Side-chain swaps in a nanobody against a Neisseria glycosyltransferase

The surface covered by this nanobody comprises a helix, the loop and strand that follow it, and part of a second helix. It belongs to a family 2 glycosyltransferase from Neisseria, possibly a single domain of the protein.

Target sequence: MQPLVSVLICAYNVEKYFAQSLAAVVNQTWRNLDILIVDDGSTDGTLAIARRFQEQDSRIRILAQPRNSGLIPSLNIGLDALAKSGGGEYIARTDADDIAAPD

Starting nanobody: QVQLVESGGGLVQAGGSLRLSCAASGSVSSIYRMGWYRQAPGKQRELVAVINSRGYPNYADSVEGRSTISSDNAKNTVYLQLSSLKPEDTAVYYCNANLDADSDSGYERDYWGQGTQVTVSS

Predicted starting complex, target first:
């Protein structure tokens, strides 16, 4: 039995490695995941990559912002969404700005 | 704007089955995922099952093997079949829809139904 783990991914202009990072998350041995991607107004292919993964994996949901607002606002937006739906305790980051999650 | 109407809740004996329905109306073309959450009194809301627009389902561990989520895209309706029901399945079941963010808001749009009570007696 696996308790639910929420994965919060804040992404901004990471098209070069985002598919690889998302693949690592969706292929984790811990399968009971709620995956929330906050796209912080990317201008490259980052959002398109997120949508392609979401089409193949119903654990993924996406919050796309209209323009870049920075890492902290993106985290707060994501944490608020997770609180509304009863998310878990873990945060994972995949962009150039490191955010350590207590897990 | 989307309206979600749940049906199919009620009282059922342990070991029994129920089929919940959620019909979506309004701006339904933006919906990319629908599903069910539940909340028992004094507990956090928890995911039960979701299905995305490509038909891929995902189930919470607590109901995996005893539930089936399906969709009828022509009617914009999702169904949750619950079987082998237990008293701990007693909760209000909420339909949820996730929509693509529009260009003005930048946020994923969430819609929730009013909920339907499921009570499982011993």
């Amino acid at each position: 039995m696996q308790p639910l783990v929420s994965v919060l991914i804040c992404a901004y202009n990471v098209e070069k490695y985002f598919a690889q990072s998302l693949a690592a998350v969706v292929n984790q041995t811990w399968r009971n995941l709620d995956i929330l991607i906050v796209d912080d107004g990317s201008t490259d292919g980052t959002l398109a990559i997120a949508r392609r993964f979401q089409e193949q994996d119903s654990r993924i949901r996406i919050l796309a912002q209209p323009r870049n607002s920075g890492l902290i606002p993106s985290l707060n937006i994501g944490l608020d969404a997770l609180a509304k739906s009863g998310g878990g305790e873990y945060i994972a980051r995949t962009d150039a700005d490191d955010i350590a999650a207590p897990d | 704007q989307v309206q979600l109407v749940e049906s199919g809740g009620g009282l059922v004996q342990a070991g029994g089955s129920l089929r919940l329905s959620c019909a979506a109306s309004g701006s339904v073309s933006s919906i990319y995922r629908m599903g069910w959450y539940r909340q028992a009194p004094g507990k956090q809301r928890e995911l039960v099952a979701v299905i995305n627009s490509r038909g891929y389902p995902n189930y919470a561990d607590s109901v995996e093997g005893r539930s089936t989520i399906s969709s009828d895209n022509a009617k914009n309706t999702v169904y949750l079949q619950l079987s082998s029901l237990k008293p701990e399945d007693t909760a209000v079941y909420y339909c949820n829809a996730n929509l693509d963010a529009d260009s003005d808001s930048g946020y994923e749009r969430d819609y929730w139904g009013q909920g339907t009570q499921v009570t499982v007696s011993s």

All structures and binding outcomes here are computational estimates, and none has been measured. Numbering runs sequentially along each chain rather than by an antibody scheme. Residues belong to the binder unless marked as the target's. Each trial modifies the template, the best design so far, which is initially the starting nanobody.

Trial 1 makes N52T/R54N/N58R in CDR2. N52 hydrogen-bonds to the backbone of target Q54 and E55, R54 forms a salt bridge with target E55, and N58 contacts target S58 and R59. Under these swaps, predicted binding is much worse, and the template stays. No reliable pose emerges. Disturbing several polar contacts together may be responsible, but no single swap can be blamed.

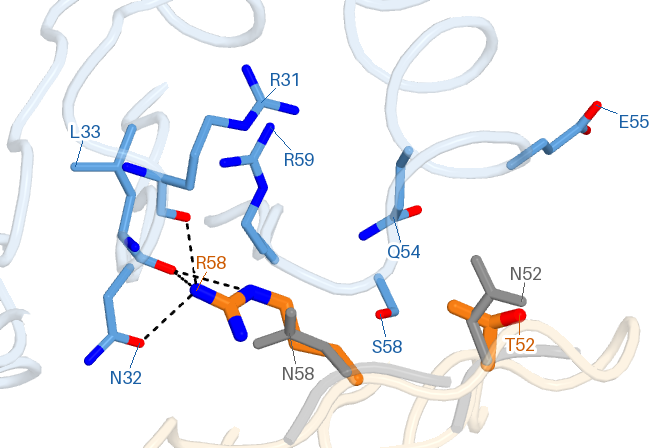
N58R and N52T near target Q54, E55, S58 and R59, with old side chains gray, new ones orange and target residues blue. Each close-up shows one of several predicted models, with close polar atoms joined by dashes; the text follows the consensus of the predictions, so the two can differ.

Trial 2 makes Y32Q in CDR1, where the tyrosine rests against target Q54 and R61 and hydrogen-bonds to the backbone of target I62. Grafting it onto the template improves the predicted grip, and Q32 is carried forward. The glutamine keeps the backbone bond and adds a hydrogen bond to target Q54, while R33 gains a salt bridge with target D34. A slimmer polar side chain probably suits this spot better than a ring.

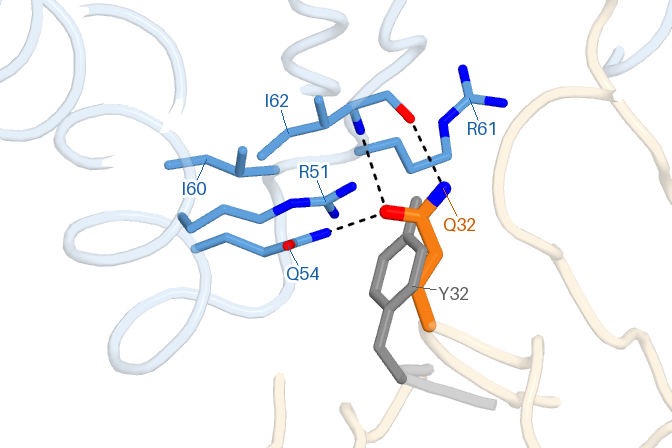
Y32Q beside target Q54, R61 and I62.

Trial 3 makes Y56D/P57Y/S103N. In CDR2, Y56 lies against target E55 and Q56 and P57 grazes target S58; in CDR3, S103 brushes target P66. If these swaps are applied, expected binding falls sharply, so they are dropped. The complex cannot be modelled with confidence. An aspartate beside target E55 could be repelled, although its effect is not isolated.

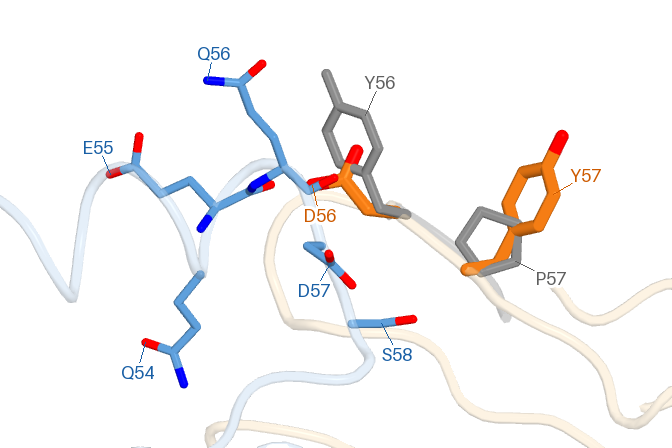
Y56D and P57Y overlaid on the template's pose, near target E55, Q56 and S58.

Trial 4 makes R109E at a CDR3 position with no persistent target contact. In terms of predicted binding, it is a large step backward, and R109 is retained. No dependable pose is found, and the contacts do not explain why. Reversing the charge between E108 and D110 might alter the loop's shape.

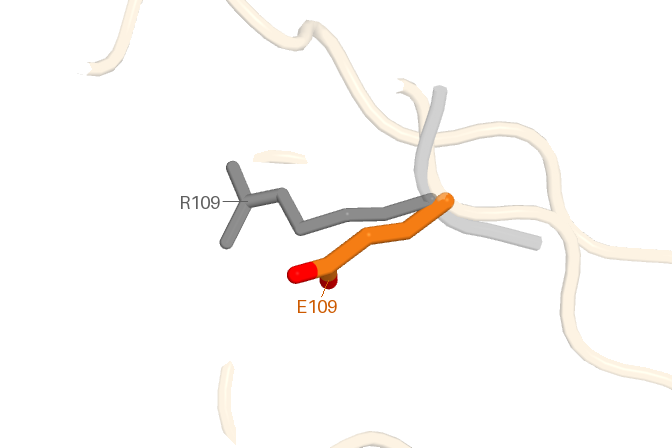
R109E, with no target residue near enough to be drawn.

Trial 5 makes R33M/S103G/E108I. R33 pairs with target D34, bonds to the backbone of target S58 and lies against target R61 despite their like charges. S103 skims target P66, and E108 forms a salt bridge with target R61. Under this set, modelled binding is far worse, and it is discarded. The pose is uncertain; removing charge pairs from both CDR1 and CDR3 is a plausible cause.

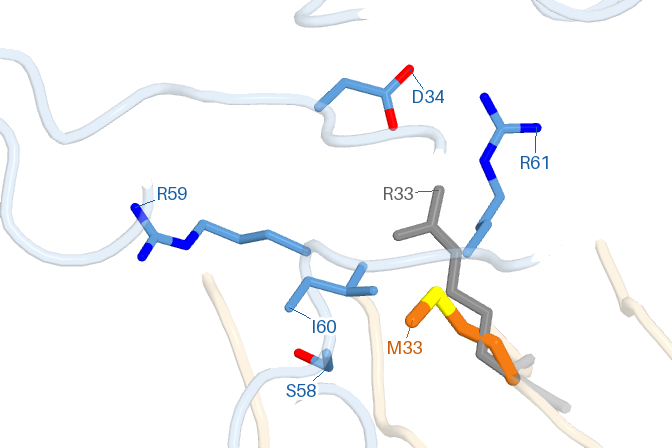
R33M overlaid on the template's pose, near target D34, S58 and R61.

Trial 6 makes Q32R/R33H/E108Y, replacing Q32, which bonds to target Q54 and I62, along with the same salt-bridging R33 and E108. Grafting these on greatly loosens the predicted grip, and the template stands. Again no credible pose results. Besides the lost charge pairs, an arginine at 32 may sit poorly near target R51 and R61.

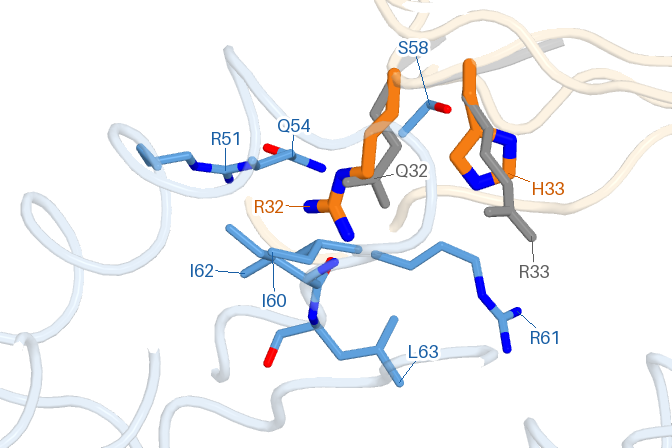
R33H and Q32R overlaid on the template's pose, near target R51, Q54, S58 and R61.

Trial 7 makes R54K/Y56K/D100I. R54 and D100 form salt bridges with target E55 and R51, respectively, and Y56 leans on target E55 and Q56. With these applied, computed binding goes up, and all three enter the template. K54 touches target E55 without a salt bridge, K56 lies along target Q56, and I100 only grazes target R51. The pose shifts, bringing framework Y37 and R45 against target S85 and costing Q32 its hydrogen bonds. The gain may come from this reseating, but cannot be assigned to one swap.

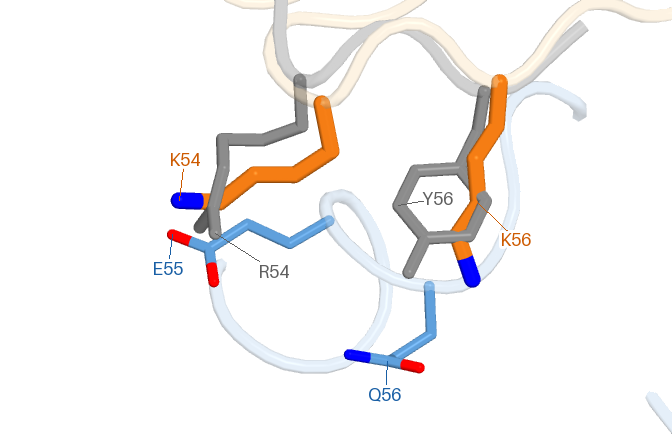
Y56K and R54K beside target E55 and Q56.

Trial 8 makes K56Y/R109S. K56 contacts target Q56 and S58, and R109 now hydrogen-bonds to the backbone of target A64. For predicted binding, the pair is a major setback and is not kept. Y56 regains its earlier contacts, but S109 has no lasting ones. The pose moves, restoring Q32's bonds while N98 loses its bonds to target Q54 and I62. Since tyrosine at 56 was tolerated before, losing R109 is the likelier cause.

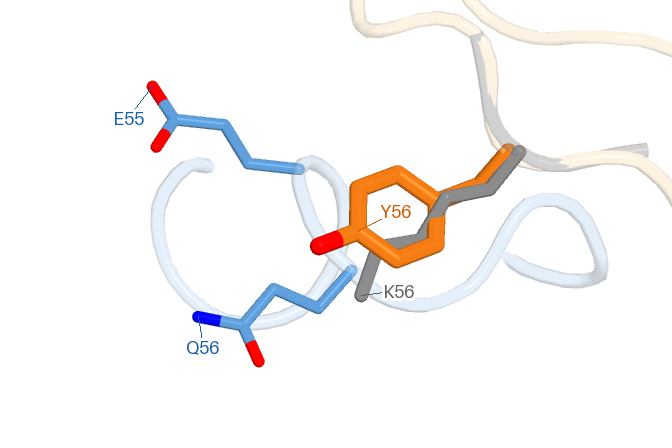
K56Y beside target E55 and Q56.

Trial 9 makes K56R/N98G/Y107Q. K56 lies along target Q56; in CDR3, N98 bonds to target Q54 and I62, and Y107 covers target A64, Q65 and P66. Under these swaps, expected binding is much weaker, and the template is unchanged. R56 adds hydrogen bonds to target E55 and Q56, and Q107 bonds to target Q65, but G98 loses its hold. The new bonds apparently cannot offset the missing asparagine, the missing ring, or both.

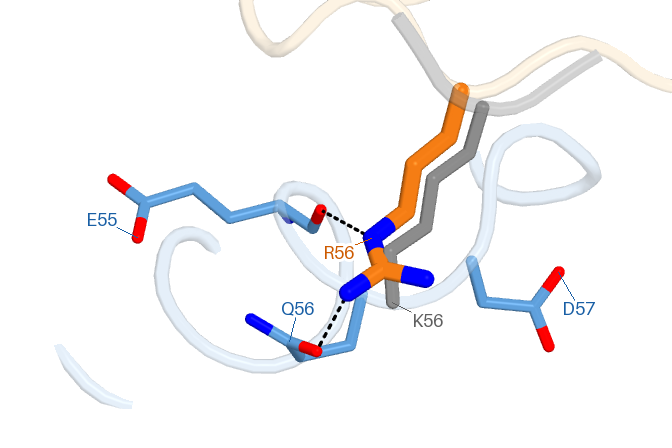
K56R beside target E55, Q56 and D57.

Trial 10 makes K56M/Y107R/D110M. K56 and Y107 sit as just described, and CDR3's D110 forms a salt bridge with target R61 and touches target L63. Grafting the set onto the template severely weakens its predicted hold, so it is set aside. No trustworthy pose is obtained. Losing the acid facing target R61, or the ring over target P66, could account for this.

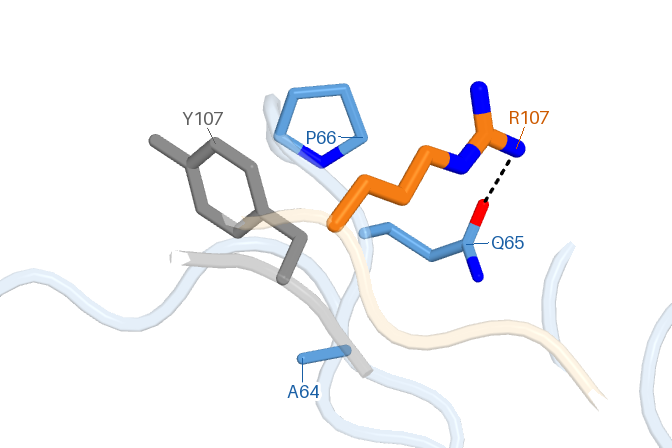
Y107R beside target A64, Q65 and P66.

Trial 11 makes E108I alone. The glutamate now pairs with target R51, touches target I62 and forms a backbone-to-backbone hydrogen bond with target A64. If it is replaced, predicted binding stays about flat, and the template keeps E108. The isoleucine rests against target R51, I62 and A64 and preserves the backbone bond. The salt bridge thus seems dispensable in this pose, perhaps offset by nonpolar contact.

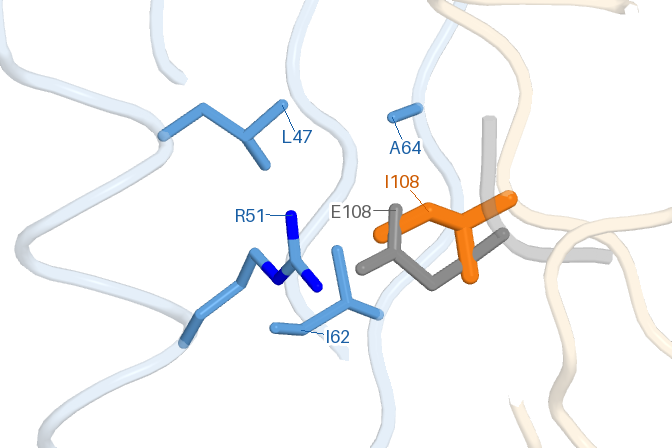
E108I among target L47, R51, I62 and A64.

Trial 12 makes P57T/A101L/D110E. The P57 backbone bonds to target S58, A101 in CDR3 has no stable contact, and D110 pairs with target R61. In terms of modelled binding, this is an improvement, and it becomes the template. T57 and E110 keep their predecessors' contacts, L101 remains uninvolved, and S105 gains contact with target P66. The longer acid may let CDR3 settle differently, but the contacts do not identify a cause.

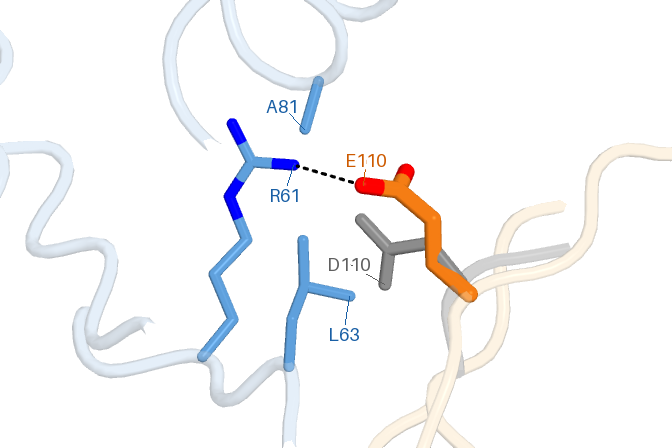
D110E beside target R61, L63 and A81.

Trial 13 makes K54Y/R109W, where K54 touches target E55 and R109 now just brushes target L63. Under these swaps, predicted binding is far poorer, and neither is adopted. W109 lies against target L63, but Y54 loses target E55, and Q32, S105 and G106 also lose contacts. Either removing the positive charge beside target E55 or forcing a bulky ring into CDR3 could be responsible.

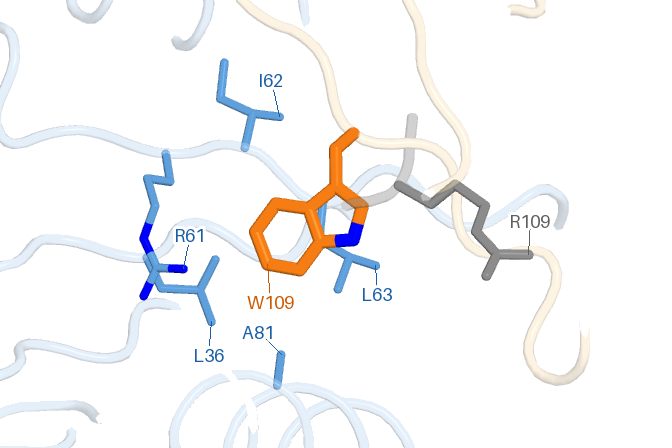
R109W near target R61, I62 and L63.

Trial 14 makes R33Y/I100Q/E108I. R33 contacts target S58 and R61, while I100 and E108 both meet target R51. Grafting these on markedly loosens the computed grip, and the template remains. The binder cannot be placed reliably. E108I alone was neutral earlier, so suspicion falls on the other swaps, especially R33Y, given the previous results at 33.

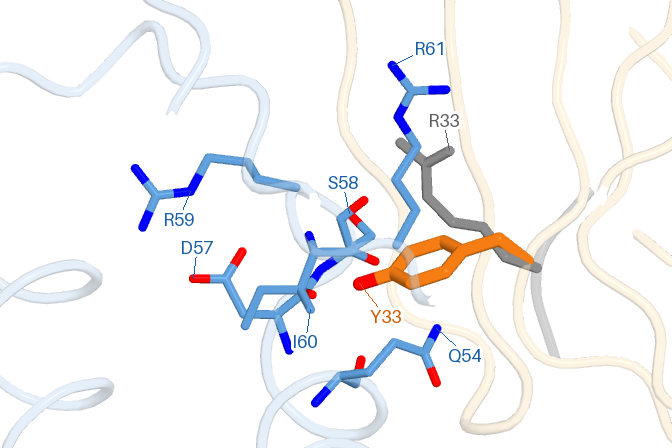
R33Y overlaid on the template's pose, near target S58, R59 and R61.

Trial 15 makes V28I/E108A. V28 in CDR1 makes no regular contact, whereas E108 engages target R51, I62 and A64. If the pair is applied, predicted binding rises, and both swaps are carried forward. I28 stays off the target, A108 keeps only the backbone bond to target A64, and Q32 settles against target Q54 and I62. A small side chain at 108 may allow closer seating, although an indirect effect of I28 cannot be excluded.

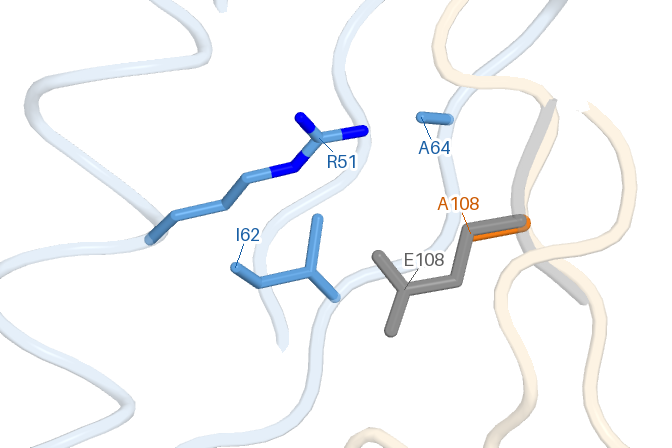
E108A beside target R51, I62 and A64.

Trial 16 makes A108K, at the alanine whose backbone bonds to target A64. For expected binding, it is a large step down, and A108 stays. No convincing pose remains. Because glutamate, isoleucine and alanine are all accommodated here, the likely problem is positive charge near target R51 and R61.

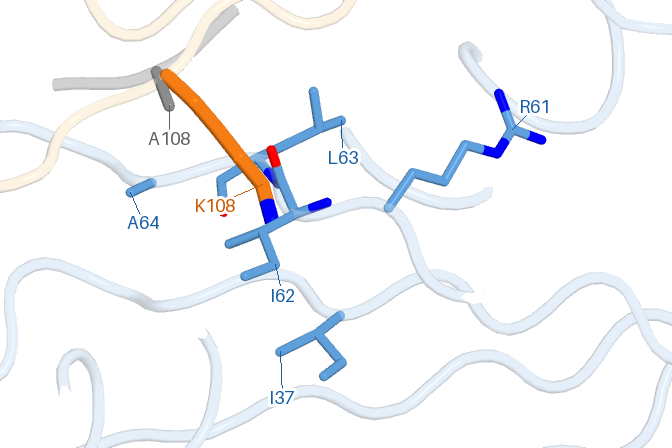
A108K overlaid on the template's pose, near target R61, I62, L63 and A64.

Trial 17 makes K56R/T57A. K56 rests on target Q56, and the T57 backbone bonds to target S58. Under these swaps, predicted binding is essentially unaffected, and the template is retained. R56 adds hydrogen bonds to target Q56, while A57 only grazes target S58. The changes may cancel, or both may matter little.

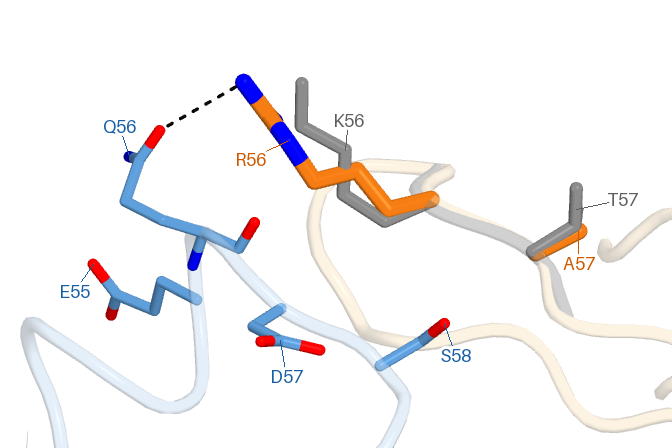
K56R and T57A beside target E55, Q56, D57 and S58.

Trial 18 makes N52G/S53R in CDR2. N52 bonds to the backbone of target Q54 and E55, and S53 lightly touches target E55. Grafting them on leaves the modelled grip about the same, so they are not kept. G52 loses the hydrogen bonds, while R53 forms a salt bridge with target E55 that possibly compensates.

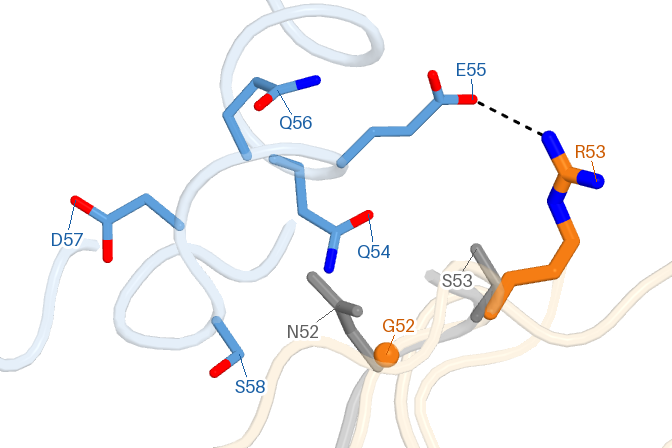
N52G and S53R beside target Q54, E55 and S58.

The best design overall is that of trial 15, carrying V28I/Y32Q/R54K/Y56K/P57T/D100I/A101L/E108A/D110E. It is predicted to bind far better than the starting nanobody, with a confidently modelled interface.

Final nanobody: QVQLVESGGGLVQAGGSLRLSCAASGSISSIQRMGWYRQAPGKQRELVAVINSKGKTNYADSVEGRSTISSDNAKNTVYLQLSSLKPEDTAVYYCNANLILDSDSGYAREYWGQGTQVTVSS

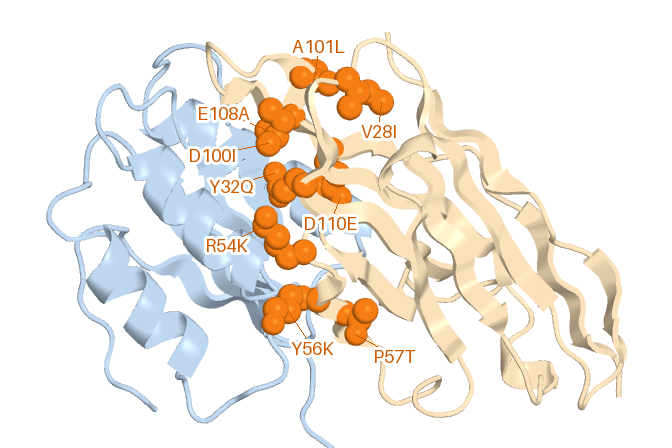
The whole final complex, with the target pale blue, the binder pale orange and side chains that differ from the start as orange spheres.

The predictions favor a largely polar interface rich in backbone hydrogen bonds. In CDR1, they favor glutamine at 32 against target Q54 and I62, and arginine at 33 reaching target S58. In CDR2, they favor N52 bonding to the target helix, basic residues at 54 and 56 beside target E55 and Q56, and backbone bonds from 57 and 58 to target S58. In CDR3, the preferred arrangement is tyrosine at 107 over target Q65 and P66, a small residue at 108 with its backbone bonded to target A64, and an acid at 110 facing target R61. Framework Y37, R45 and W112 cover target K84 and S85.

The clearest things to avoid, each tested alone, are lysine at 108 and glutamate at 109. Every variant replacing R109 is predicted to bind much worse, despite that residue's sparse contacts. The same holds for R33 and Y107, though these were changed only in combination. Salt bridges to target R51 appear unnecessary, and extra hydrogen bonds do not by themselves ensure better predicted binding.